Fitting a helical minibinder to a Bacillus lipoprotein

How does a small protein grip a surface made largely of loops and acidic side chains? That is the problem at this site on a lipoprotein from Bacillus, where charged groups and backbone atoms that are comfortable in water lie among scattered hydrophobic residues. The binder is a 68-residue helical miniprotein. Every structure and binding effect described here is computed, and none has been measured.

Target sequence: MTRTIWTCLFMLLLATSLCACQSVQQFESKRPSAEEVLALDEQADLFQWGKTVYEANVDWTHQLTVTKDQQLGVIQKTAAKHFHHGTATHLKKGTAIYSVKERNDLLIAELNGQIIIYAAHAEG

Starting binder: QLLEARLNAEDEEDFYYYYQRYRASLRRQIRRAQGNRAQRRYYRRRLRRVELRYRRFLLYIRLRRAAA

Predicted starting complex, target first:
């Protein structure tokens, strides 16, 4: 085996490592968009926060004890499409969004003293 | 209703793609809820509703094609 063949083997190993990084990205890319959810669930009350879509009216959350933690920001706009961070189907612009102390798969929307629990359509 | 404007996306391929991604997310939620019966039951009901919604869409497309 010449040194040229050994060099190609090392470069091939490097390429394989890059493919492994892409596998991690595939897990995150399987997260549904708000448009994908709304196409199949027309009545959904959603917002996008970061790259994750959150939904209200999820019955198993109604029994949970939830405590507001940190304010993460506010809803940026209300829209039917073109979702980005801070876009909501129903929540008004300016609605405060909080993390939840007990769990990382929930967020709380608060407006006029009322609290609404949103659950992530999350992946891994 | 806001979603009706979304479904002006006009082809079966886009709706199939949306269905596949949402179904995959719901199946993952069911697997992640293995120790929580109420959570798993909720996402199973949701998955069935999504499957029925997709079947209604396929029927609509088939009927529309037959009428053309």
């Amino acid at each position: 085996m010449t040194r040229t063949i050994w060099t190609c083997l090392f470069m091939l190993l490097l390429a394989t490592s890059l493919c492994a990084c892409q596998s991690v990205q595939q897990f995150e890319s399987k997260r549904p968009s708000a448009e994908e959810v709304l196409a199949l669930d027309e009545q959904a009350d959603l917002f996008q926060w970061g790259k994750t879509v959150y939904e209200a009216n999820v019955d198993w959350t109604h029994q949970l004890t939830v405590t507001k933690d940190q304010q993460l920001g506010v809803i940026q706009k209300t829209a039917a499409k073109h979702f980005h961070h801070g876009t909501a189907t129903h929540l008004k612009k300016g609605t405060a969004i909080y993390s939840v102390k007990e769990r990382n798969d929930l967020l709380i929307a608060e407006l006029n003293g009322q609290i609404i629990i949103y659950a992530a359509h999350a992946e891994g | 209703q806001l979603l009706e404007a979304r479904l002006n996306a006009e082809d079966e391929e886009d709706f199939y793609y949306y269905y596949q991604r949402y179904r995959a997310s719901l199946r993952r939620q069911i697997r992640r809820a293995q120790g929580n019966r109420a959570q798993r039951r909720y996402y199973r009901r949701r998955l069935r509703r999504v499957e029925l919604r997709y079947r209604r869409f396929l029927l609509y497309i088939r009927l529309r094609r037959a009428a053309a």

At the outset, the binder's first helix runs past the target's Pro32, Glu36 and Leu40, while its second reaches Asp41, Glu55 and Trp60. Each variant makes one substitution in the template, meaning the best design so far, and is compared with it.

What does lysine in place of Tyr18 do? Computed binding goes up, and this variant becomes the template. The tyrosine lies against the target's Glu36 and Ala39, while lysine touches only Glu36. Elsewhere, the binder's Arg28 and Arg31 pick up the target's Glu28. A positive side chain may suit this acidic neighborhood, though the lysine forms no salt bridge itself.

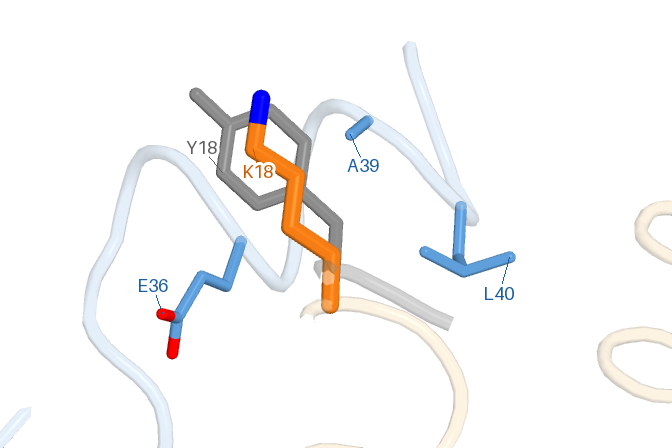
Lysine in place of Tyr18, with the old side chain gray, the new one orange and the target's Glu36, Ala39 and Leu40 blue. In every panel, a dashed line is a polar contact in that particular model; the text goes by what most predictions agree on, which may be fewer bonds.

How about tryptophan in place of Arg53, on the second helix? It is predicted to impair binding. Arginine rests against the target's Leu40 and, in the starting model, pairs with its Glu42. The variant cannot be placed reliably, but a rigid, uncharged ring is plausibly a poor match for this partly acidic spot.

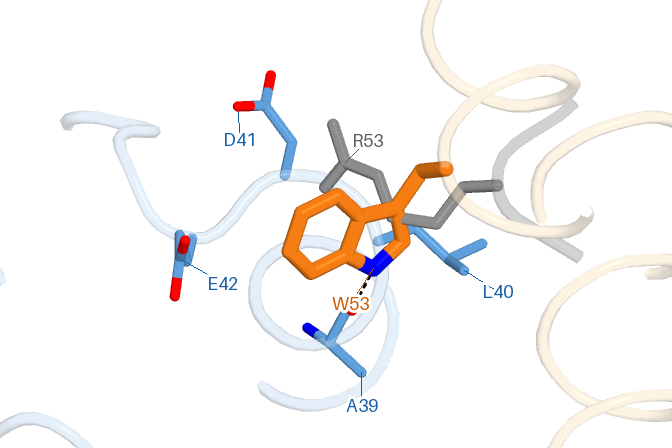
Tryptophan in place of Arg53, near the target's Leu40, Asp41 and Glu42.

What happens with alanine in place of Lys18? Computed binding rises again, and alanine is carried forward. It still touches the target's Glu36, so that contact needs neither length nor charge. The binder's Arg21 and Tyr22 settle against the target's Pro32, while Arg21 and Arg28 give up some other contacts. Alanine's strong preference for helices may be what helps.

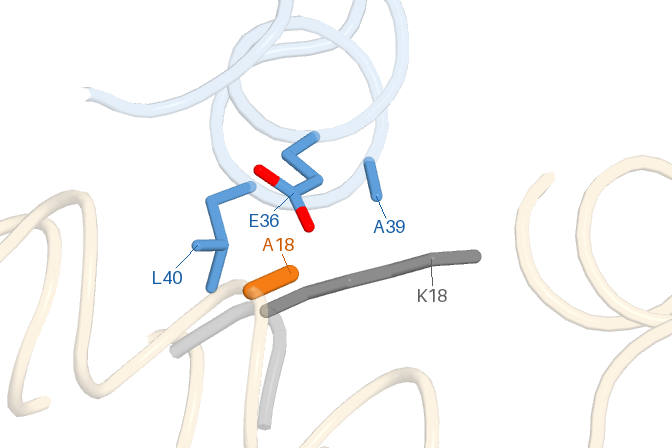
Alanine in place of Lys18, beside the target's Glu36, Ala39 and Leu40.

Does histidine in place of Tyr42 make a difference? Computed binding stays about level, so tyrosine remains. It covers the target's Val58, Asp59 and Trp60, whereas histidine leaves Val58 and hydrogen bonds to Asn57 and Asp59. Gains and losses seem to cancel, with the losses including the salt bridge from the binder's Arg46 to the target's Asp41.

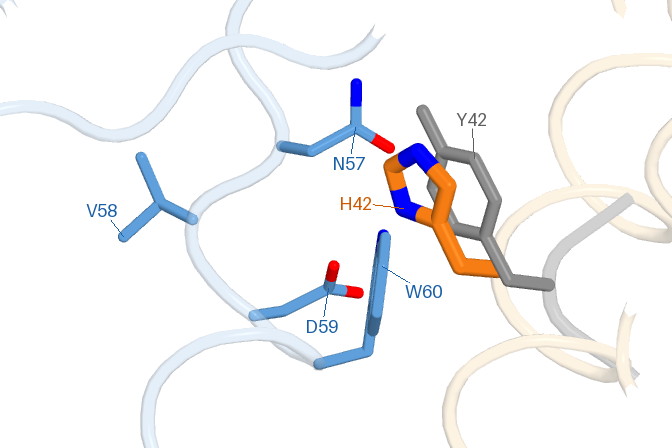
Histidine in place of Tyr42, with the target's Asn57, Val58, Asp59 and Trp60.

And isoleucine in place of Arg21? This is predicted to destabilize the complex severely. The arginine stretches along the target's Arg31 and Pro32 and forms a salt bridge with Glu36. No trustworthy binding arrangement emerges for isoleucine, which probably lacks both the reach and the charge for the job.

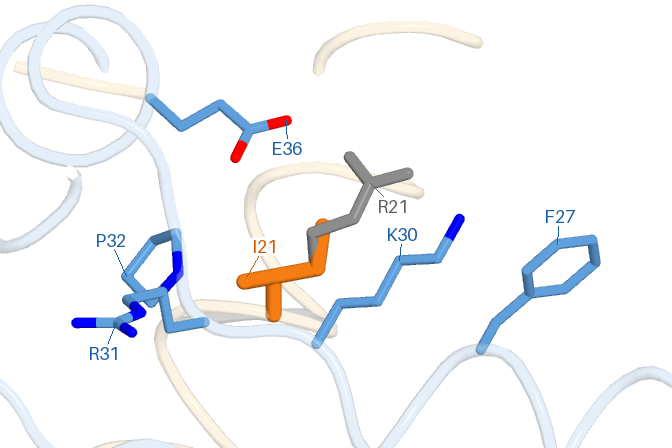
Isoleucine in place of Arg21, overlaid on the template's pose near the target's Arg31, Pro32 and Glu36.

What comes of serine in place of Ala18? Computed binding goes down. Both residues touch the target's Glu36, but the binder's Tyr22 now leaves the target's Pro32, and Ser25 loses its hydrogen bond to the target's Ala122. Small size alone is evidently not enough. Helix preference could explain the series, since alanine favors helices more than lysine, and lysine more than tyrosine or serine.

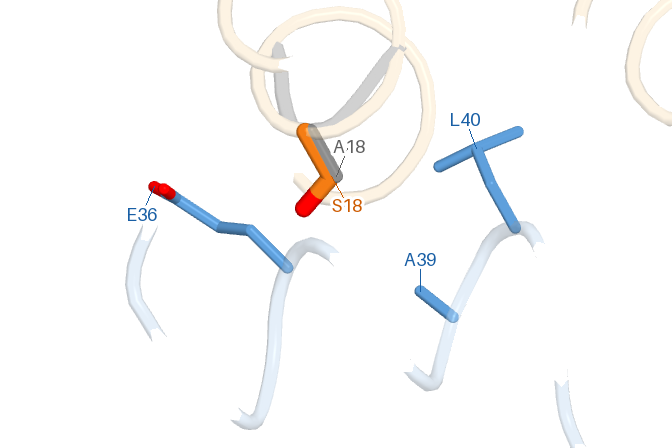
Serine in place of Ala18, with the old binder overlaid on the new pose beside the target's Glu36, Ala39 and Leu40.

What is the effect of proline in place of Arg28? It is predicted to impair binding greatly. Arginine lies along the target's Glu123 and Gly124 and hydrogen bonds to the Glu123 backbone. Proline keeps no lasting contact, the binder shifts, and the bond from its Ser25 to the target's Ala122 disappears. Proline probably also distorts the helix.

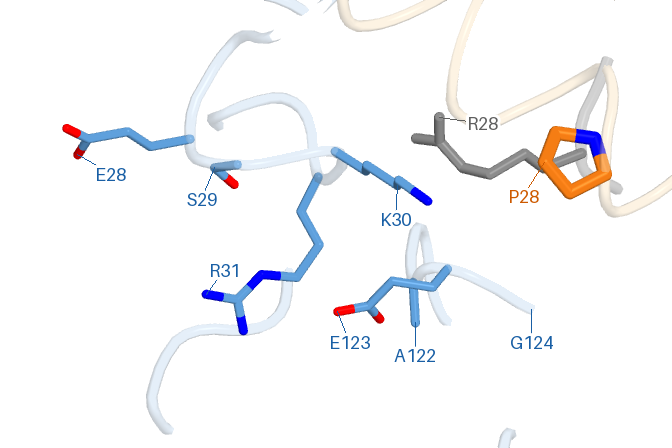
Proline in place of Arg28, near the target's Ala122, Glu123 and Gly124.

How does histidine in place of Phe15 fare? Computed binding falls. Phenylalanine covers the target's Ala39 and Leu40, while histidine only grazes Ala39, and the binder's Tyr19 loses Leu40 as well. The smaller, more polar ring seems less able to shield this hydrophobic patch.

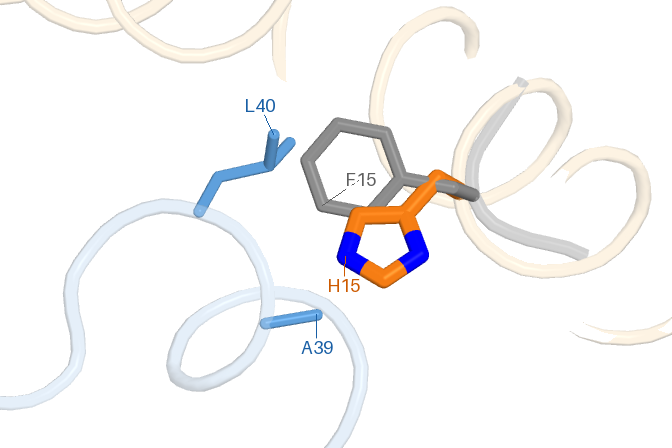
Histidine in place of Phe15, facing the target's Ala39 and Leu40.

What about methionine in place of Arg6, early in the first helix? Computed binding drops sharply. In this template the arginine makes a salt bridge with the target's Glu42, which neutral methionine cannot do. That loss may contribute, but the variant's placement is too uncertain to confirm it.

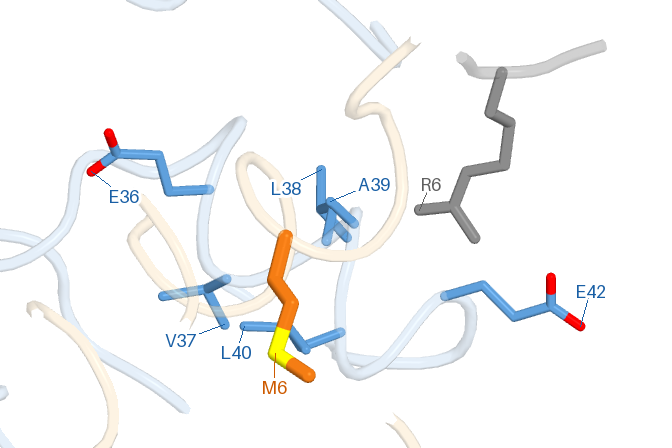
Methionine in place of Arg6, overlaid on the template's pose near the target's Leu40 and Glu42.

Where does leucine in place of Tyr19 lead? It is predicted to destabilize the complex badly, leaving no dependable model of the interface. Tyrosine leans on the target's Leu40. Leucine is hydrophobic too, so the ring's breadth or reach may be what counts.

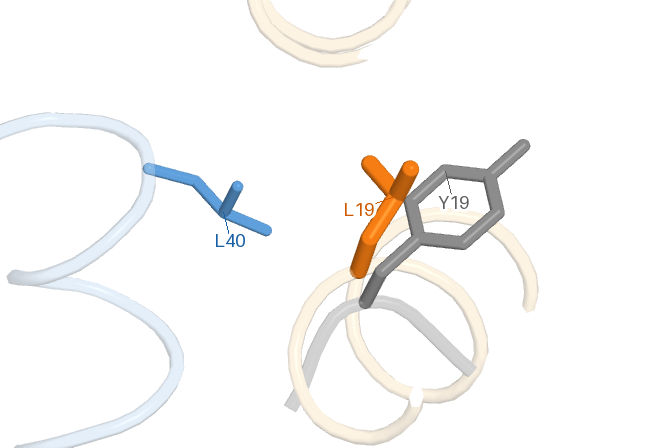
Leucine in place of Tyr19, next to the target's Leu40.

And with isoleucine in place of Ser25? Computed binding goes down steeply. Serine sits against the target's Pro32 and hydrogen bonds to the backbone of Ala122. The variant finds no convincing fit, perhaps because isoleucine branches right beside the helix backbone and cannot donate a side-chain hydrogen bond.

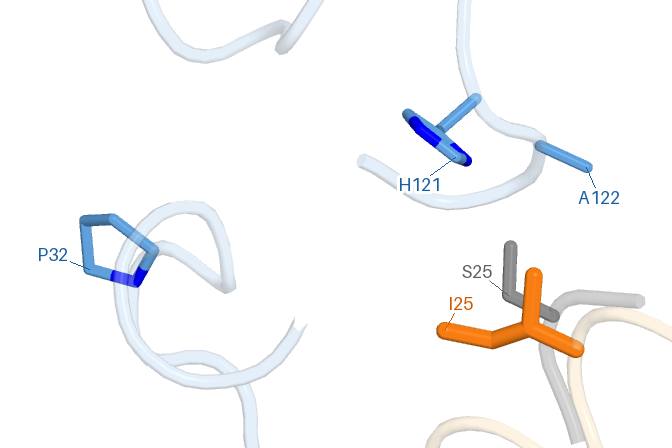
Isoleucine in place of Ser25, among the target's Pro32, His121 and Ala122.

What follows from phenylalanine in place of Arg53? It is predicted to impair binding. The arginine touches the target's Leu40 in this template, whereas phenylalanine has no consistent partner and the binder adopts a different pose. Together with the tryptophan result, this suggests that a flexible, charged chain suits the position better than an aromatic ring.

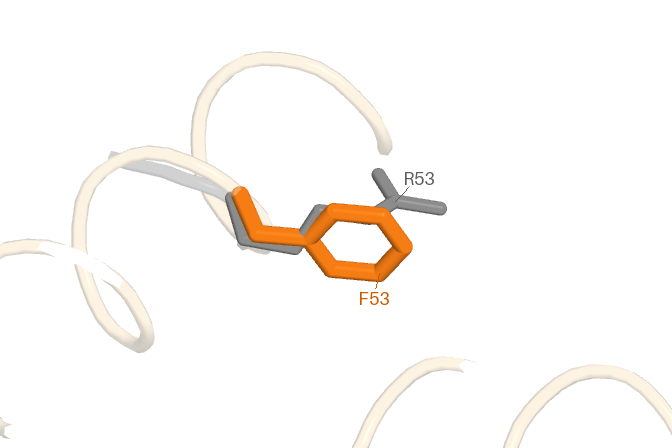
Phenylalanine in place of Arg53, with the old binder overlaid on the new pose and no target residue near enough to draw.

Does lysine in place of Arg46 matter? It is predicted to stabilize the complex greatly, and the variant becomes the template. Both side chains form salt bridges with the target's Asp41 and Glu55, so the contacts do not explain the gain. Lysine's compact charged tip may simply fit better between the carboxylates.

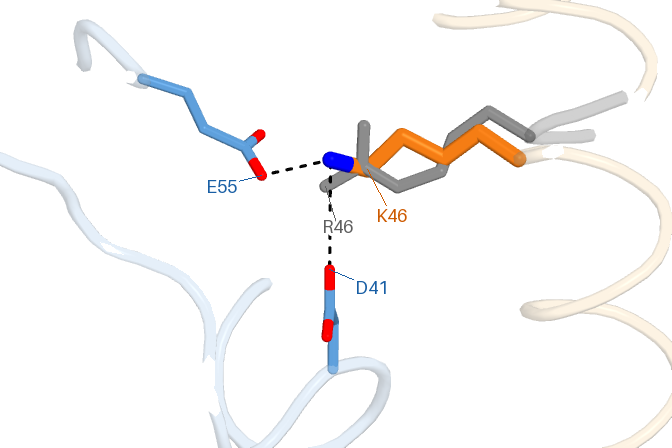
Lysine in place of Arg46, with the target's Asp41 and Glu55.

How does tryptophan in place of Ser25 turn out? It is predicted to improve binding, and it joins the template. Tryptophan keeps serine's contact with the target's Pro32 and the hydrogen bond to Ala122, and it extends to Arg31 and His121. Nearby hydrogen bonds rearrange, with the binder's Arg32 taking over the target's Glu123 backbone from Arg28. Given the isoleucine result, shape and hydrogen bonding appear to matter more than hydrophobicity alone.

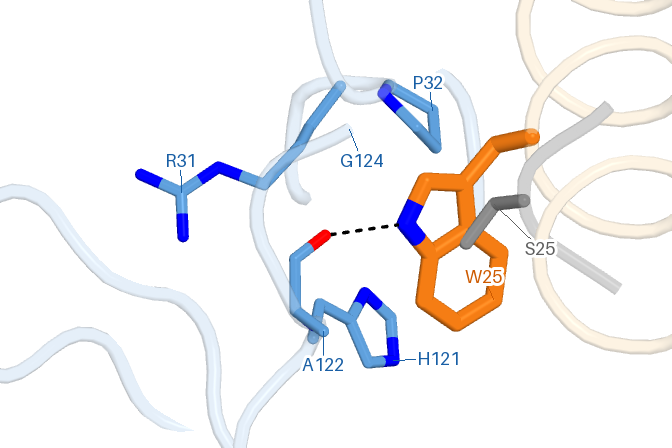
Tryptophan in place of Ser25, among the target's Arg31, Pro32, His121 and Ala122.

What does lysine in place of Arg49 bring? Computed binding hardly moves, and the template stands. Neither residue holds a lasting contact with the target, which may be why the exchange matters so much less here than at position 46.

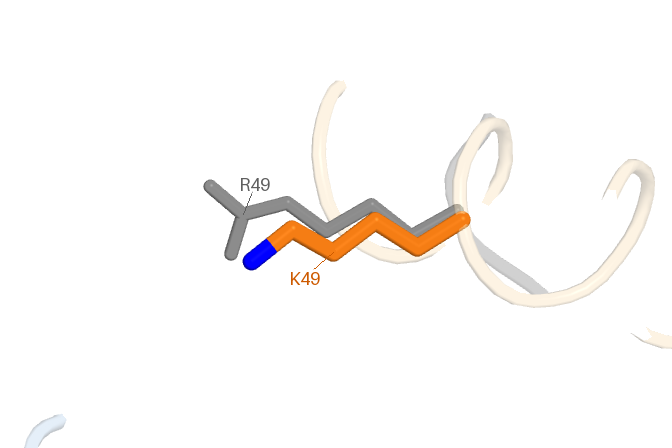
Lysine in place of Arg49, with no target residue near enough to draw.

How about isoleucine in place of Ala38? It is predicted to leave binding about the same, so alanine stays. Alanine just brushes the target's Asp59 and Trp60, while isoleucine sits more fully against Trp60. The added hydrophobic contact brings no clear benefit.

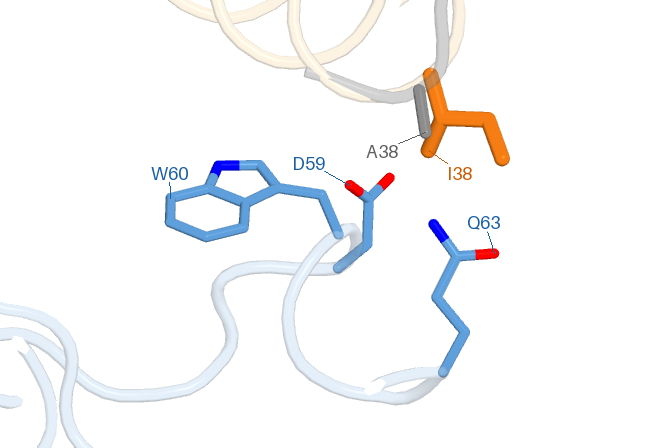
Isoleucine in place of Ala38, near the target's Asp59 and Trp60.

What happens with isoleucine in place of Tyr17? Computed binding is essentially unchanged, and the substitution is dropped. Tyrosine has no regular partner and isoleucine only skims the target's Glu36, suggesting that this position lies at the fringe of the interface.

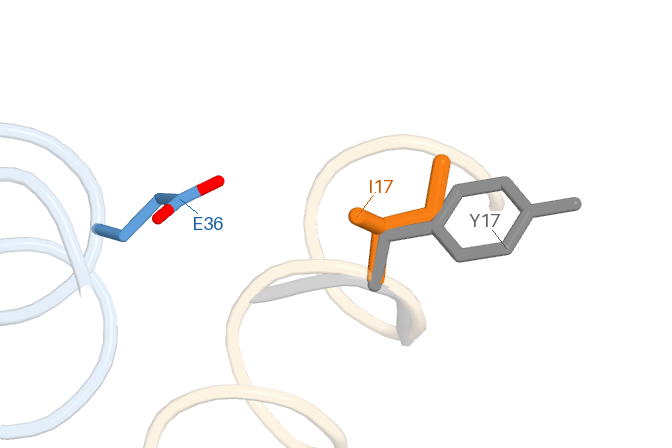
Isoleucine in place of Tyr17, near the target's Glu36.

And arginine in place of Gln39? The predicted stability of the complex holds steady, so glutamine is kept. Both lie against the target's Trp60. Arginine also brings its charge near the target's Arg103, where repulsion might offset any benefit from the longer chain.

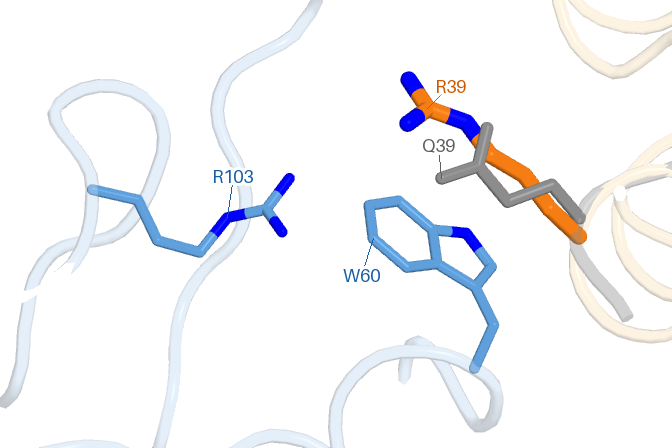
Arginine in place of Gln39, with the target's Trp60 and Arg103.

What does leucine in place of Tyr43 do? Computed binding is about the same, and the template is retained. Tyrosine touches the target's Trp60 and leucine loses that contact, so it appears dispensable, perhaps because other binder residues also cover that ring.

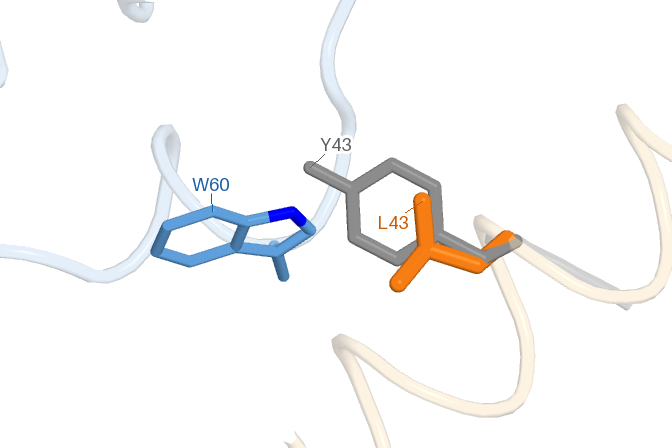
Leucine in place of Tyr43, near the target's Trp60.

The best design overall therefore has alanine in place of Tyr18, tryptophan in place of Ser25 and lysine in place of Arg46. It is predicted to bind far better than the starting binder, with a confidently modelled interface.

Final binder: QLLEARLNAEDEEDFYYAYQRYRAWLRRQIRRAQGNRAQRRYYRRKLRRVELRYRRFLLYIRLRRAAA

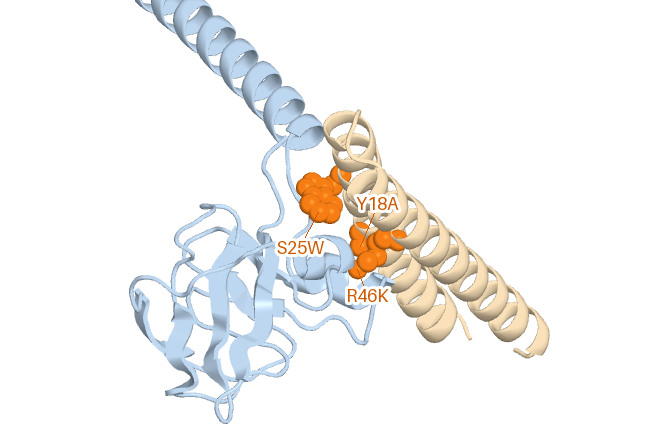
The final complex, with the target pale blue, the binder pale orange and the side chains that differ from the start as orange spheres.

So what does this target want? The predictions favor positive side chains positioned against its acids: the binder's Lys46 at Asp41 and Glu55, Arg21 at Glu36, and Arg53 near Leu40 and Glu42. Arg6 is worth keeping too, although its salt bridge is absent from the final model. They favor aromatic rings, Phe15 and Tyr19, over the target's Leu40, with a helix-friendly alanine at binder position 18. Against the target's loops, they favor Trp25 at Pro32 and His121, with Arg28 hydrogen bonding to the backbone nearby.

The binder's positions 38, 39, 42 and 43 around the target's Trp60 tolerate the substitutions tried, as do positions 17 and 49. The predictions argue against replacing the arginines at 6, 21 and 53 with hydrophobic residues, and against histidine at 15, serine at 18, leucine at 19, isoleucine at 25 and proline at 28.